A surface crowded with acidic and basic side chains is comfortable in water, and a binder has to replace the hydrogen bonds it takes away without pushing like charges together. That was the problem set for a nanobody by the phosphocarrier protein HPr from Bacillota. Structures and outcomes alike were computed, not measured, with each substitution judged from the predicted interface.

Target sequence: MKRYDFTITSDRGLHAQPVATLASIACKSASCVTLEYDGGEIDVSNAIRLMSACISYNDKVSLIVSGSDEDETMEKLKEIVTSQLL

Starting nanobody: AVQLQASGGGFVQPGGSLRLSCAASGFSISDYAMGWFRQAPGKEREFVSWISLHGYITYYEDSVKGRFTISRDNSKNTVYLQMNSLRAEDTATYYCAAPQLTYDVDDPGVYAYWGQGTQVTVSS

In silico complex, binder last:
């Protein structure tokens, strides 16, 4: 199980483009990918639920990855986080 | 100075219960996921339990699942480990720890802050 904690510093928050990309990575992986935020936990492969959470600028969140390819999956997710959410 | 203080250990008979506390000072645990580890004499430090940043996700080593419960109270800057149905093999020094930003939750080598341990002894 791998974990990555970060604060969203992008003004647009967790908007449609990063949500779609994160969900695609999670769906193609052999891992369970979860995002935790102050309001609960979300399966990242579920883009609709991720959008409906309204995760915004300055929110503290965790990506939690558990599975056979968790190392590779976490690195792909972190690339999206660093380029689009920070 | 950053400090984690584990307490609540003691001597207990098999089947008994203990509640460990880990109080933080010098930093806020609201910024960290938190872990418990244990070490018996002559053994390597091993993972016990972990709780996520917001407390919605917990993870347990297989031998403690269903017996131990990790929790956090950010208003008291404290993490807890409720230990029920204790067994002789649970005898160890218990440590709480806070991780770096990215880590394997069960790898002690990626935790940046460690508390002083509290001894738990389970014997008839």
């Amino acid at each position: 199980m791998k974990r990555y904690d970060f604060t969203i510093t992008s003004d647009r928050g967790l908007h449609a483009q990063p949500v779609a990309t994160l969900a695609s990575i999670a769906c193609k992986s052999a891992s369970c990918v979860t995002l935790e935020y102050d309001g609960g936990e979300i399966d990242v492969s579920n883009a609709i639920r991720l959008m409906s959470a309204c995760i915004s600028y300055n929110d503290k969140v965790s990506l939690i990855v558990s599975g056979s390819d968790e190392d590779e999956t976490m690195e792909k997710l972190k690339e999206i986080v660093t380029s689009q959410l920070l | 100075a950053v400090q984690l203080q584990a307490s609540g250990g003691g001597f207990v008979q098999p089947g008994g219960s203990l509640r460990l506390s880990c109080a933080a000072s010098g930093f806020s645990i609201s910024d960290y996921a938190m872990g418990w580890f244990r070490q018996a004499p002559g053994k390597e430090r091993e993972f016990v339990s972990w709780i996520s940043l917001h407390g919605y996700i917990t993870y347990y080593e297989d031998s403690v699942k269903g017996r131990f419960t990790i929790s956090r109270d950010n208003s008291k800057n404290t993490v807890y480990l409720q230990m029920n149905s204790l067994r002789a093999e649970d005898t160890a020094t218990y440590y709480c720890a806070a991780p770096q930003l990215t880590y394997d939750v069960d790898d002690p080598g990626v935790y940046a802050y460690w508390g002083q341990g509290t001894q738990v002894t389970v014997s008839s």

Residues are numbered sequentially along each chain, not by an antibody scheme. Each candidate was made from the reference, the best design up to that point, and compared with it.

V105R, in the binder's CDR3, was predicted to be harmful. Neither the starting valine design nor the arginine candidate could be placed reliably on HPr, so no contacts explained the loss. The start remained the reference.

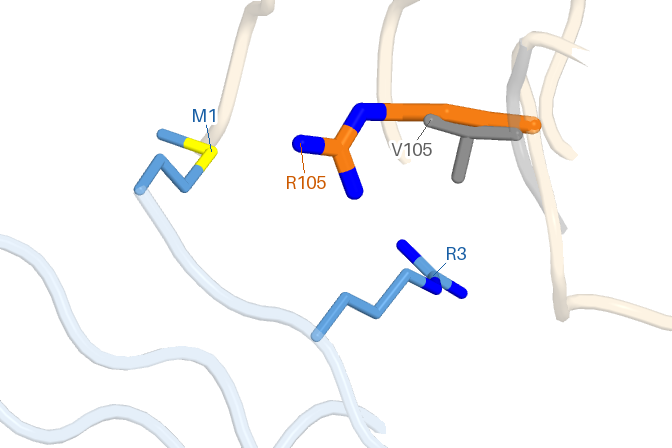
V105R near target M1 and R3, with the old binder laid onto the new pose, the old side chain gray, the new one orange and target residues blue. Only one of the repeated predictions is pictured each time, with dashes for its possible hydrogen bonds; some don't hold up in repeat predictions, and the text doesn't count them.

Y103F removed a hydroxyl from CDR3 and reduced predicted binding. The complex was uncertain with either ring, which left no basis for assigning that hydroxyl a partner.

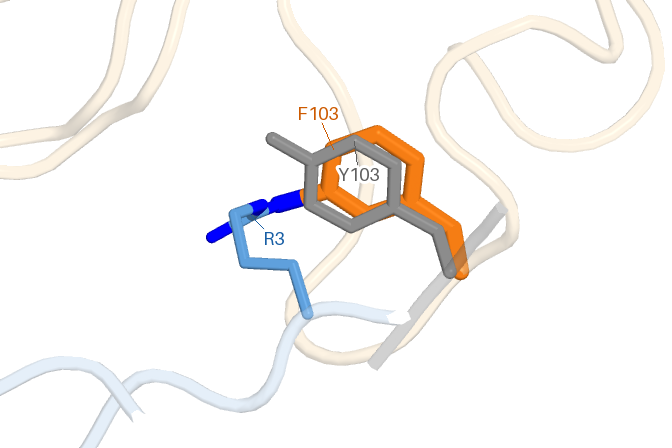
Y103F, shown with target R3.

I57N, which made a hydrophobic CDR2 position polar, was a predicted loss. Once again the nanobody had no dependable placement, and the cause stayed unresolved.

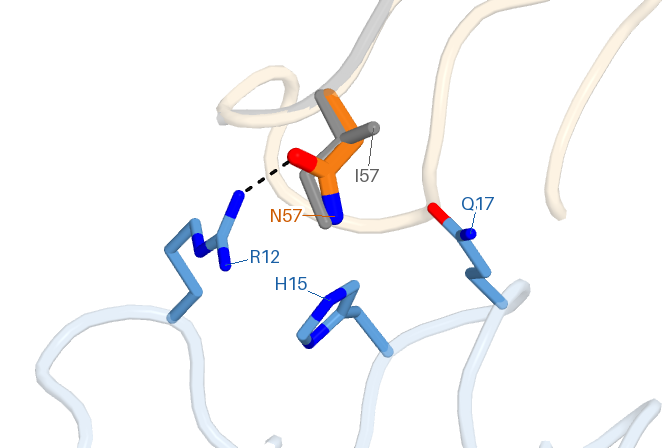
I57N with target R12, H15 and Q17, the old binder laid onto the new pose.

Y103D improved predicted binding and became the reference. Where the tyrosine design had lacked a credible pose, binder D103 now formed a backbone-to-backbone hydrogen bond with R3, in a target strand. The carboxylate itself made no salt bridge. A smaller, acidic residue may have let CDR3 settle beside the basic target residues K2 and R3.

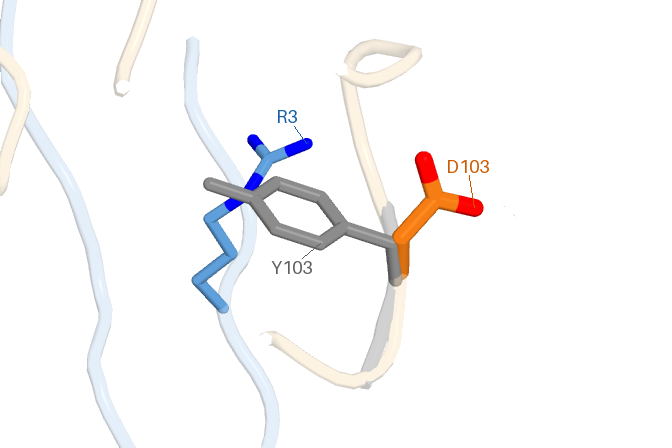
Y103D, shown with target R3.

H54A, in CDR2, was predicted to bind more weakly. The histidine had rested against target E36, Y37, D38 and K60 and hydrogen-bonded to the K60 backbone. Alanine kept only the packing and backbone hydrogen bond with E36. Binder L53 also lost touch with target K60, and binder I57 with target E41, suggesting that the ring helped seat the whole loop.

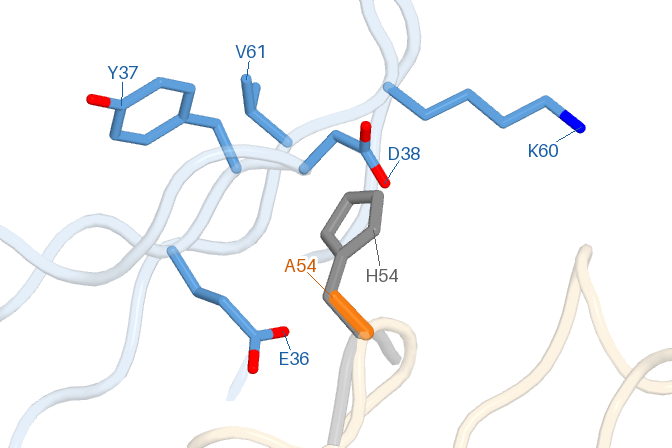
H54A among target E36, Y37, D38, K60 and V61.

Predicted binding fell with L53N. Asparagine preserved the backbone hydrogen bond to target E36 but gave up leucine's packing against target K60. That lysine also lost its salt bridge with binder D31 and its backbone's hydrogen bond with binder H54. Binder Y56 gained contact with target E41, and binder T102 replaced V105 against target R3, but these shifts apparently did not compensate.

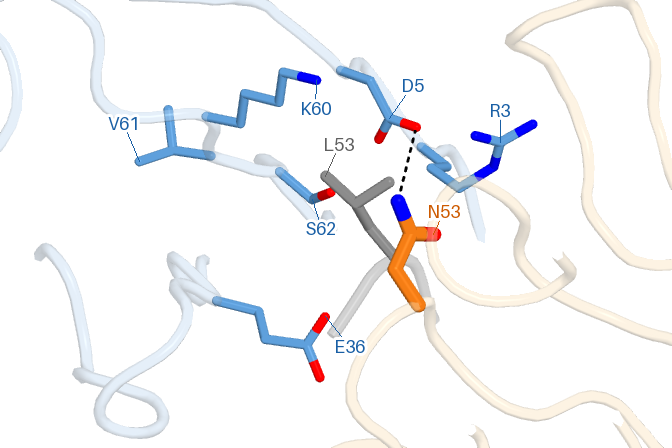
L53N with target R3, D5, E36, K60, V61 and S62.

D31N, in CDR1, left predicted binding essentially unchanged. The salt bridge to target K60 became a neutral hydrogen bond, implying that a polar partner could serve here without a full charge. The reference kept its aspartate.

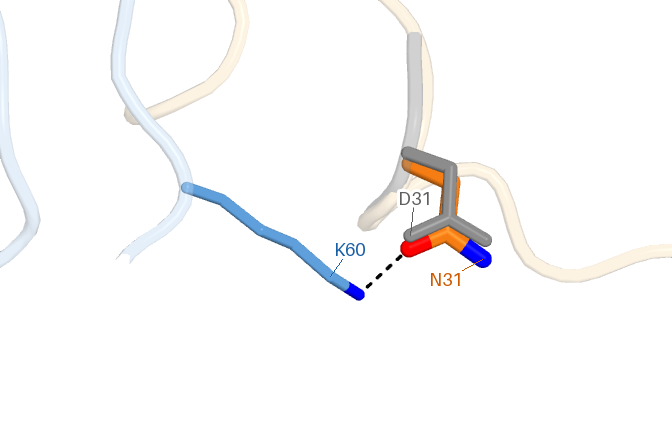
D31N beside target K60.

H54S brought a large predicted loss. The candidate could no longer be positioned with confidence, so the fate of histidine's contacts with target E36, Y37, D38 and K60 could not be traced. Serine was presumably too small to replace the ring, although size did not explain why it fared worse than alanine.

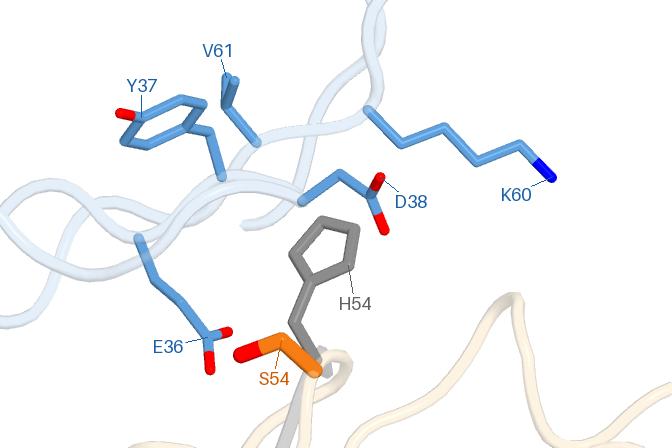
H54S laid onto the earlier design's pose, with target E36, Y37, D38, K60 and V61.

D104Y, in CDR3, was predicted to be helpful and was carried forward alongside Y103D. The aspartate had formed a salt bridge with target K2, but it also lay close to the acidic E70 and D71 of a target helix. Tyrosine still packed against K2 and hydrogen-bonded to D71. Trading repulsion for a hydrogen bond probably outweighed the lost ion pair.

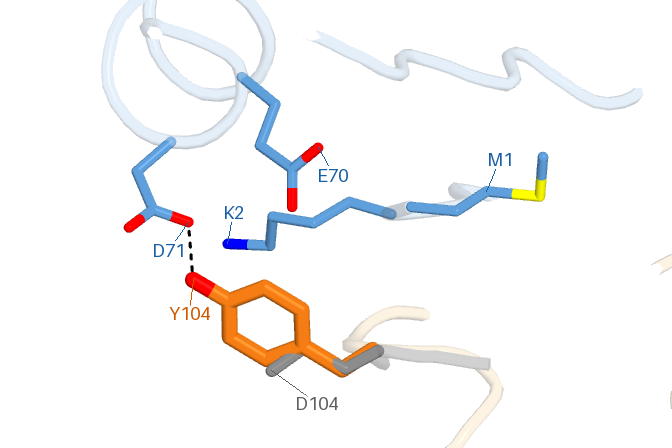
D104Y with target M1, K2, E70 and D71.

D31P reduced predicted binding. The salt bridge to target K60 disappeared, and proline found no lasting contact of its own. Binder L53 also picked up target D5 while losing its backbone hydrogen bond to target E36. Unlike asparagine, proline offered the lysine no polar side chain, and its rigidity may have disturbed the neighboring loop.

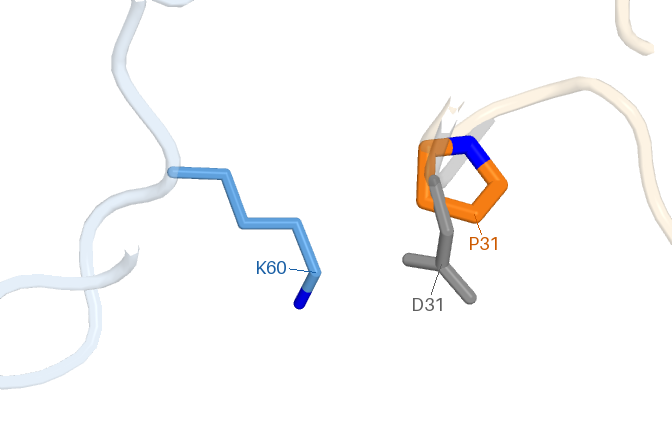
D31P beside target K60.

With Y56A, the nanobody was predicted to bind more weakly. This CDR2 tyrosine had covered target E36 and the loop residues D38, G39 and G40, and had hydrogen-bonded to the D38 backbone. Alanine retained only the E36 contacts. Glycines leave their backbone exposed, which plausibly made this loop a good resting place for a flat ring.

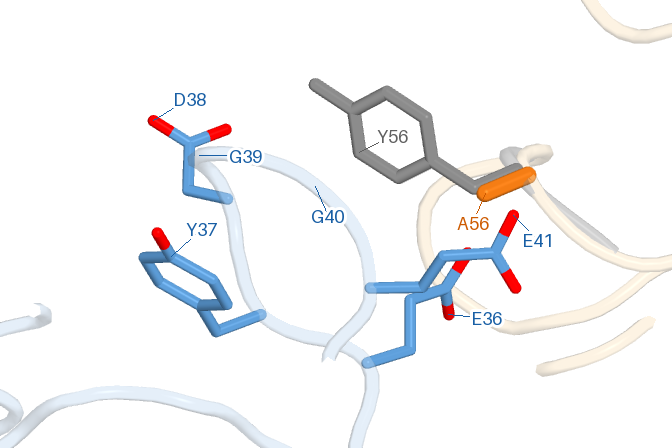
Y56A with target E36, Y37, D38, G39, G40 and E41.

L101G, in CDR3, gave a predicted gain and joined the reference. Leucine had engaged the target only through its backbone, hydrogen-bonding to R3 and D5. Glycine kept the R3 bond and lost the D5 bond, while binder T102 gained packing against K78 in the target helix. Glycine's flexibility may have allowed that neighbor to fit better.

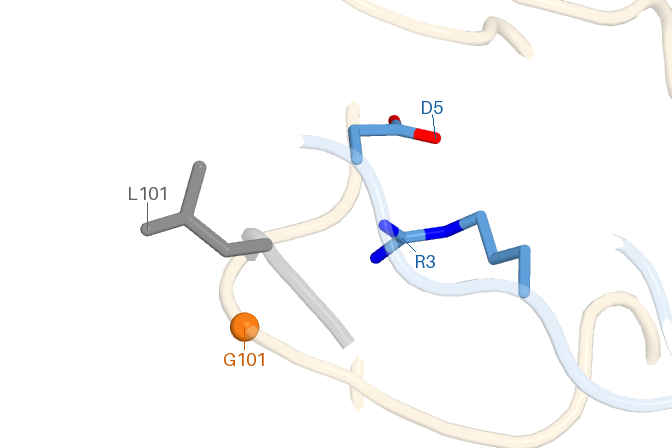
L101G with target R3 and D5.

Y56G was predicted to be very harmful. Only the backbone hydrogen bond to target E36 survived. The ring's contacts with the target's D38 to G40 loop were gone, as was the E36 packing that alanine had preserved. That further loss, perhaps with a looser CDR2, could account for the heavier penalty.

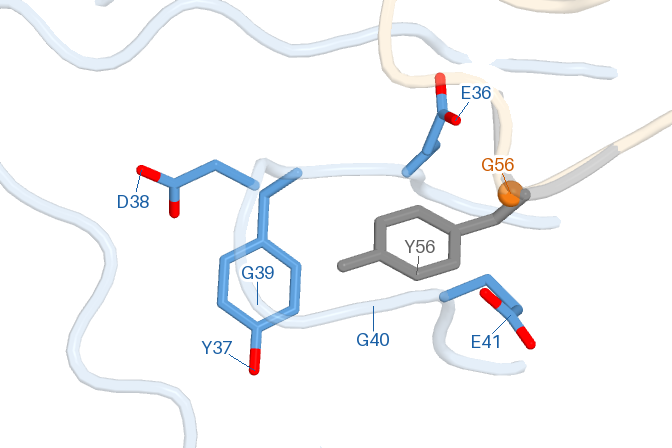
Y56G with target E36, Y37, D38, G39, G40 and E41.

H54L was a predicted loss. Leucine still met target E36 and Y37, but it missed D38 and could not hydrogen-bond to the K60 backbone. Binder L53 exchanged its contacts with target E36 and K60 for packing against D5, and binder Y56 left target G39. Hydrophobic bulk seemed an incomplete substitute for a polar ring.

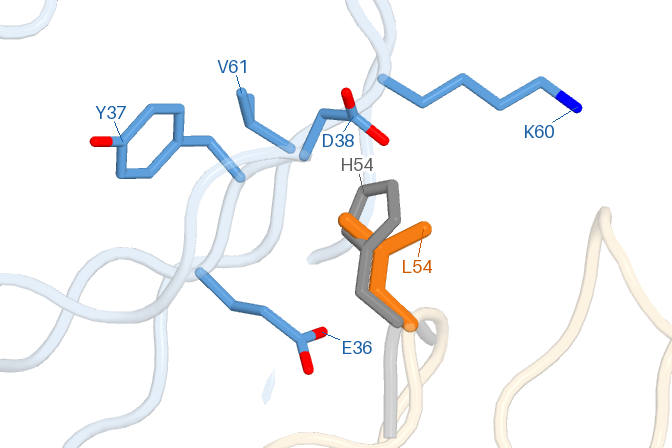
H54L among target E36, Y37, D38, K60 and V61.

L53I lowered predicted binding. Isoleucine lay against target D5, having lost both leucine's packing with target K60 and its backbone hydrogen bond to target E36. Since the residues are isomers, shape was the likely cause: branching next to the backbone may have suited this turn poorly.

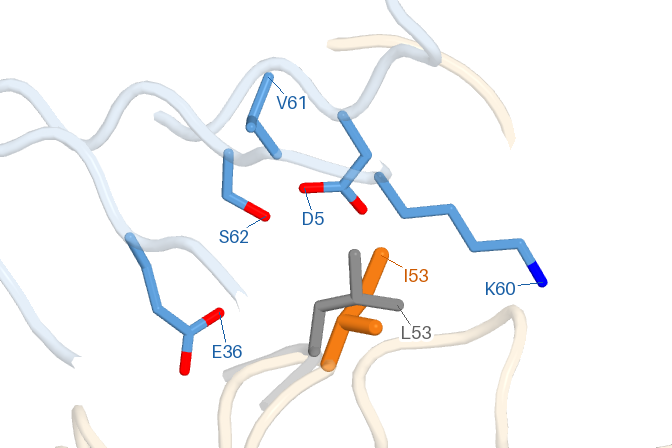
L53I with target D5, E36, K60, V61 and S62.

P99E, in CDR3, was predicted to be harmful. Glutamate maintained proline's packing against target R3 and added a salt bridge to it, so the contacts did not explain the result. Proline's restraint on the loop may have been worth more than the ion pair.

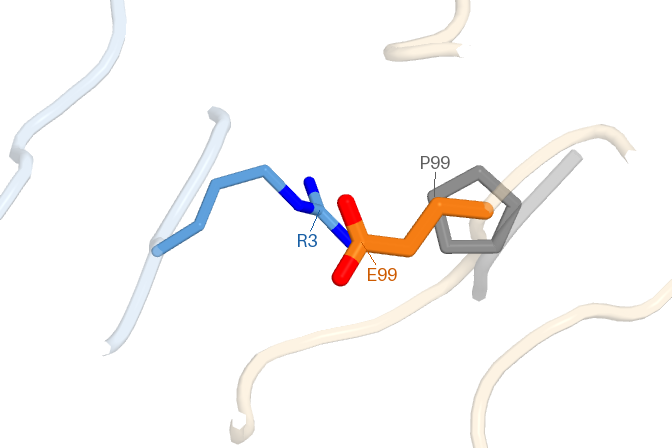
P99E beside target R3.

Predicted binding was reduced by Q100Y. The glutamine's backbone had hydrogen-bonded to target R3, whereas tyrosine only grazed that residue. Binder T102 also lost its packing against target K78, suggesting that the ring shifted CDR3 out of its previous fit.

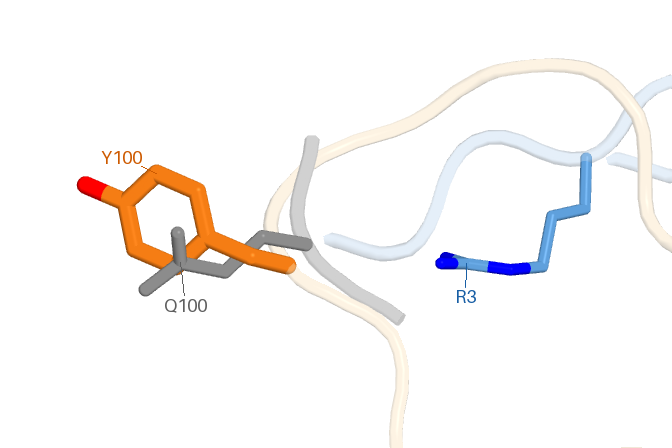
Q100Y beside target R3.

The L53Y candidate was predicted to bind much more weakly. Tyrosine still leaned on target K60, but the backbone hydrogen bond to target E36 was lost. Binder T102 came away from target K78, while binder D103 gained a salt bridge with target K2. The larger ring may have displaced both loops, though the contacts only partly explained so large a loss.

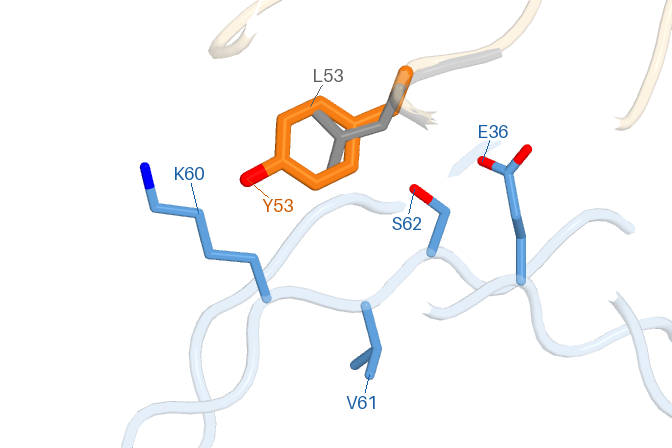
L53Y with target E36, K60, V61 and S62.

H54R sharply reduced predicted binding. Arginine reproduced histidine's contacts and added a salt bridge to target D38, but its neighbors suffered. Binder W50 and Y56 lost their packing against target I64 and D38 respectively, and binder L53 lost its backbone hydrogen bond to target E36. Accommodating the long side chain probably distorted the fit of CDR2.

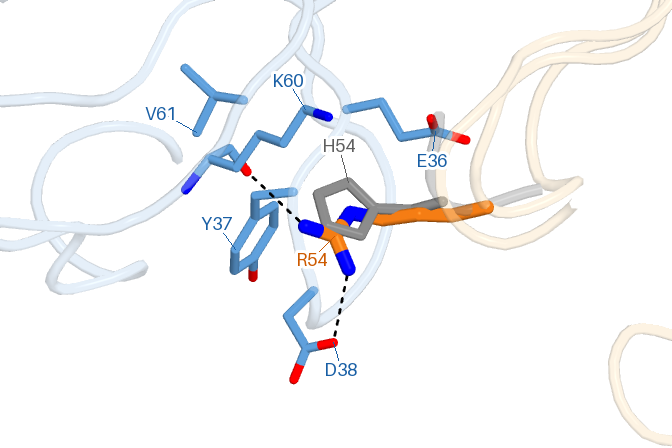
H54R among target E36, Y37, D38, K60 and V61.

The best design overall was the L101G candidate, which also carried Y103D and D104Y. Its predicted binding was far better than that of the start, and its interface was modelled with moderate confidence.

Final nanobody: AVQLQASGGGFVQPGGSLRLSCAASGFSISDYAMGWFRQAPGKEREFVSWISLHGYITYYEDSVKGRFTISRDNSKNTVYLQMNSLRAEDTATYYCAAPQGTDYVDDPGVYAYWGQGTQVTVSS

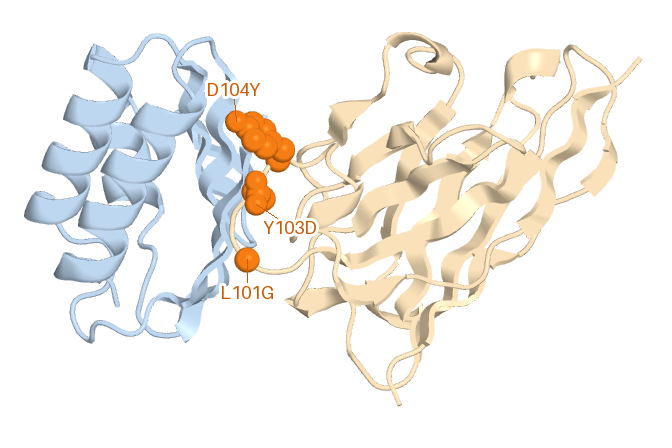
The final complex, with HPr pale blue, the nanobody pale orange and the side chains changed from the start as orange spheres.

The predictions favored a binder that held this target with both CDR2 and CDR3. In CDR2, the S52 side chain and the backbone of residues 53 to 56 hydrogen-bonded to target E36. Among the residues tried, that arrangement did best with leucine at 53 against target K60, a compact polar histidine at 54, and tyrosine at 56 across the target's glycine-containing loop. Binder W50, I57 and Y59 added packing over a patch formed by target M1, R3, T34, E41 and I64. In CDR1, either aspartate or asparagine at 31 served target K60.

In CDR3, the predictions favored backbone hydrogen bonds to target M1 and R3, with proline at 99, glutamine at 100, glycine at 101, aspartate at 103 and valine at 105. Binder T102 reached target Y4, M74 and K78, and a neutral hydrogen-bonding ring at 104 suited the space between target K2 and D71. They disfavored trimming the binder's rings at 54 and 56, putting tyrosine at 53 or 100 or proline at 31, and leaving an acid beside target E70 and D71. An added salt bridge was not in itself a predicted gain, and preserving the fit of the loops appeared to matter more.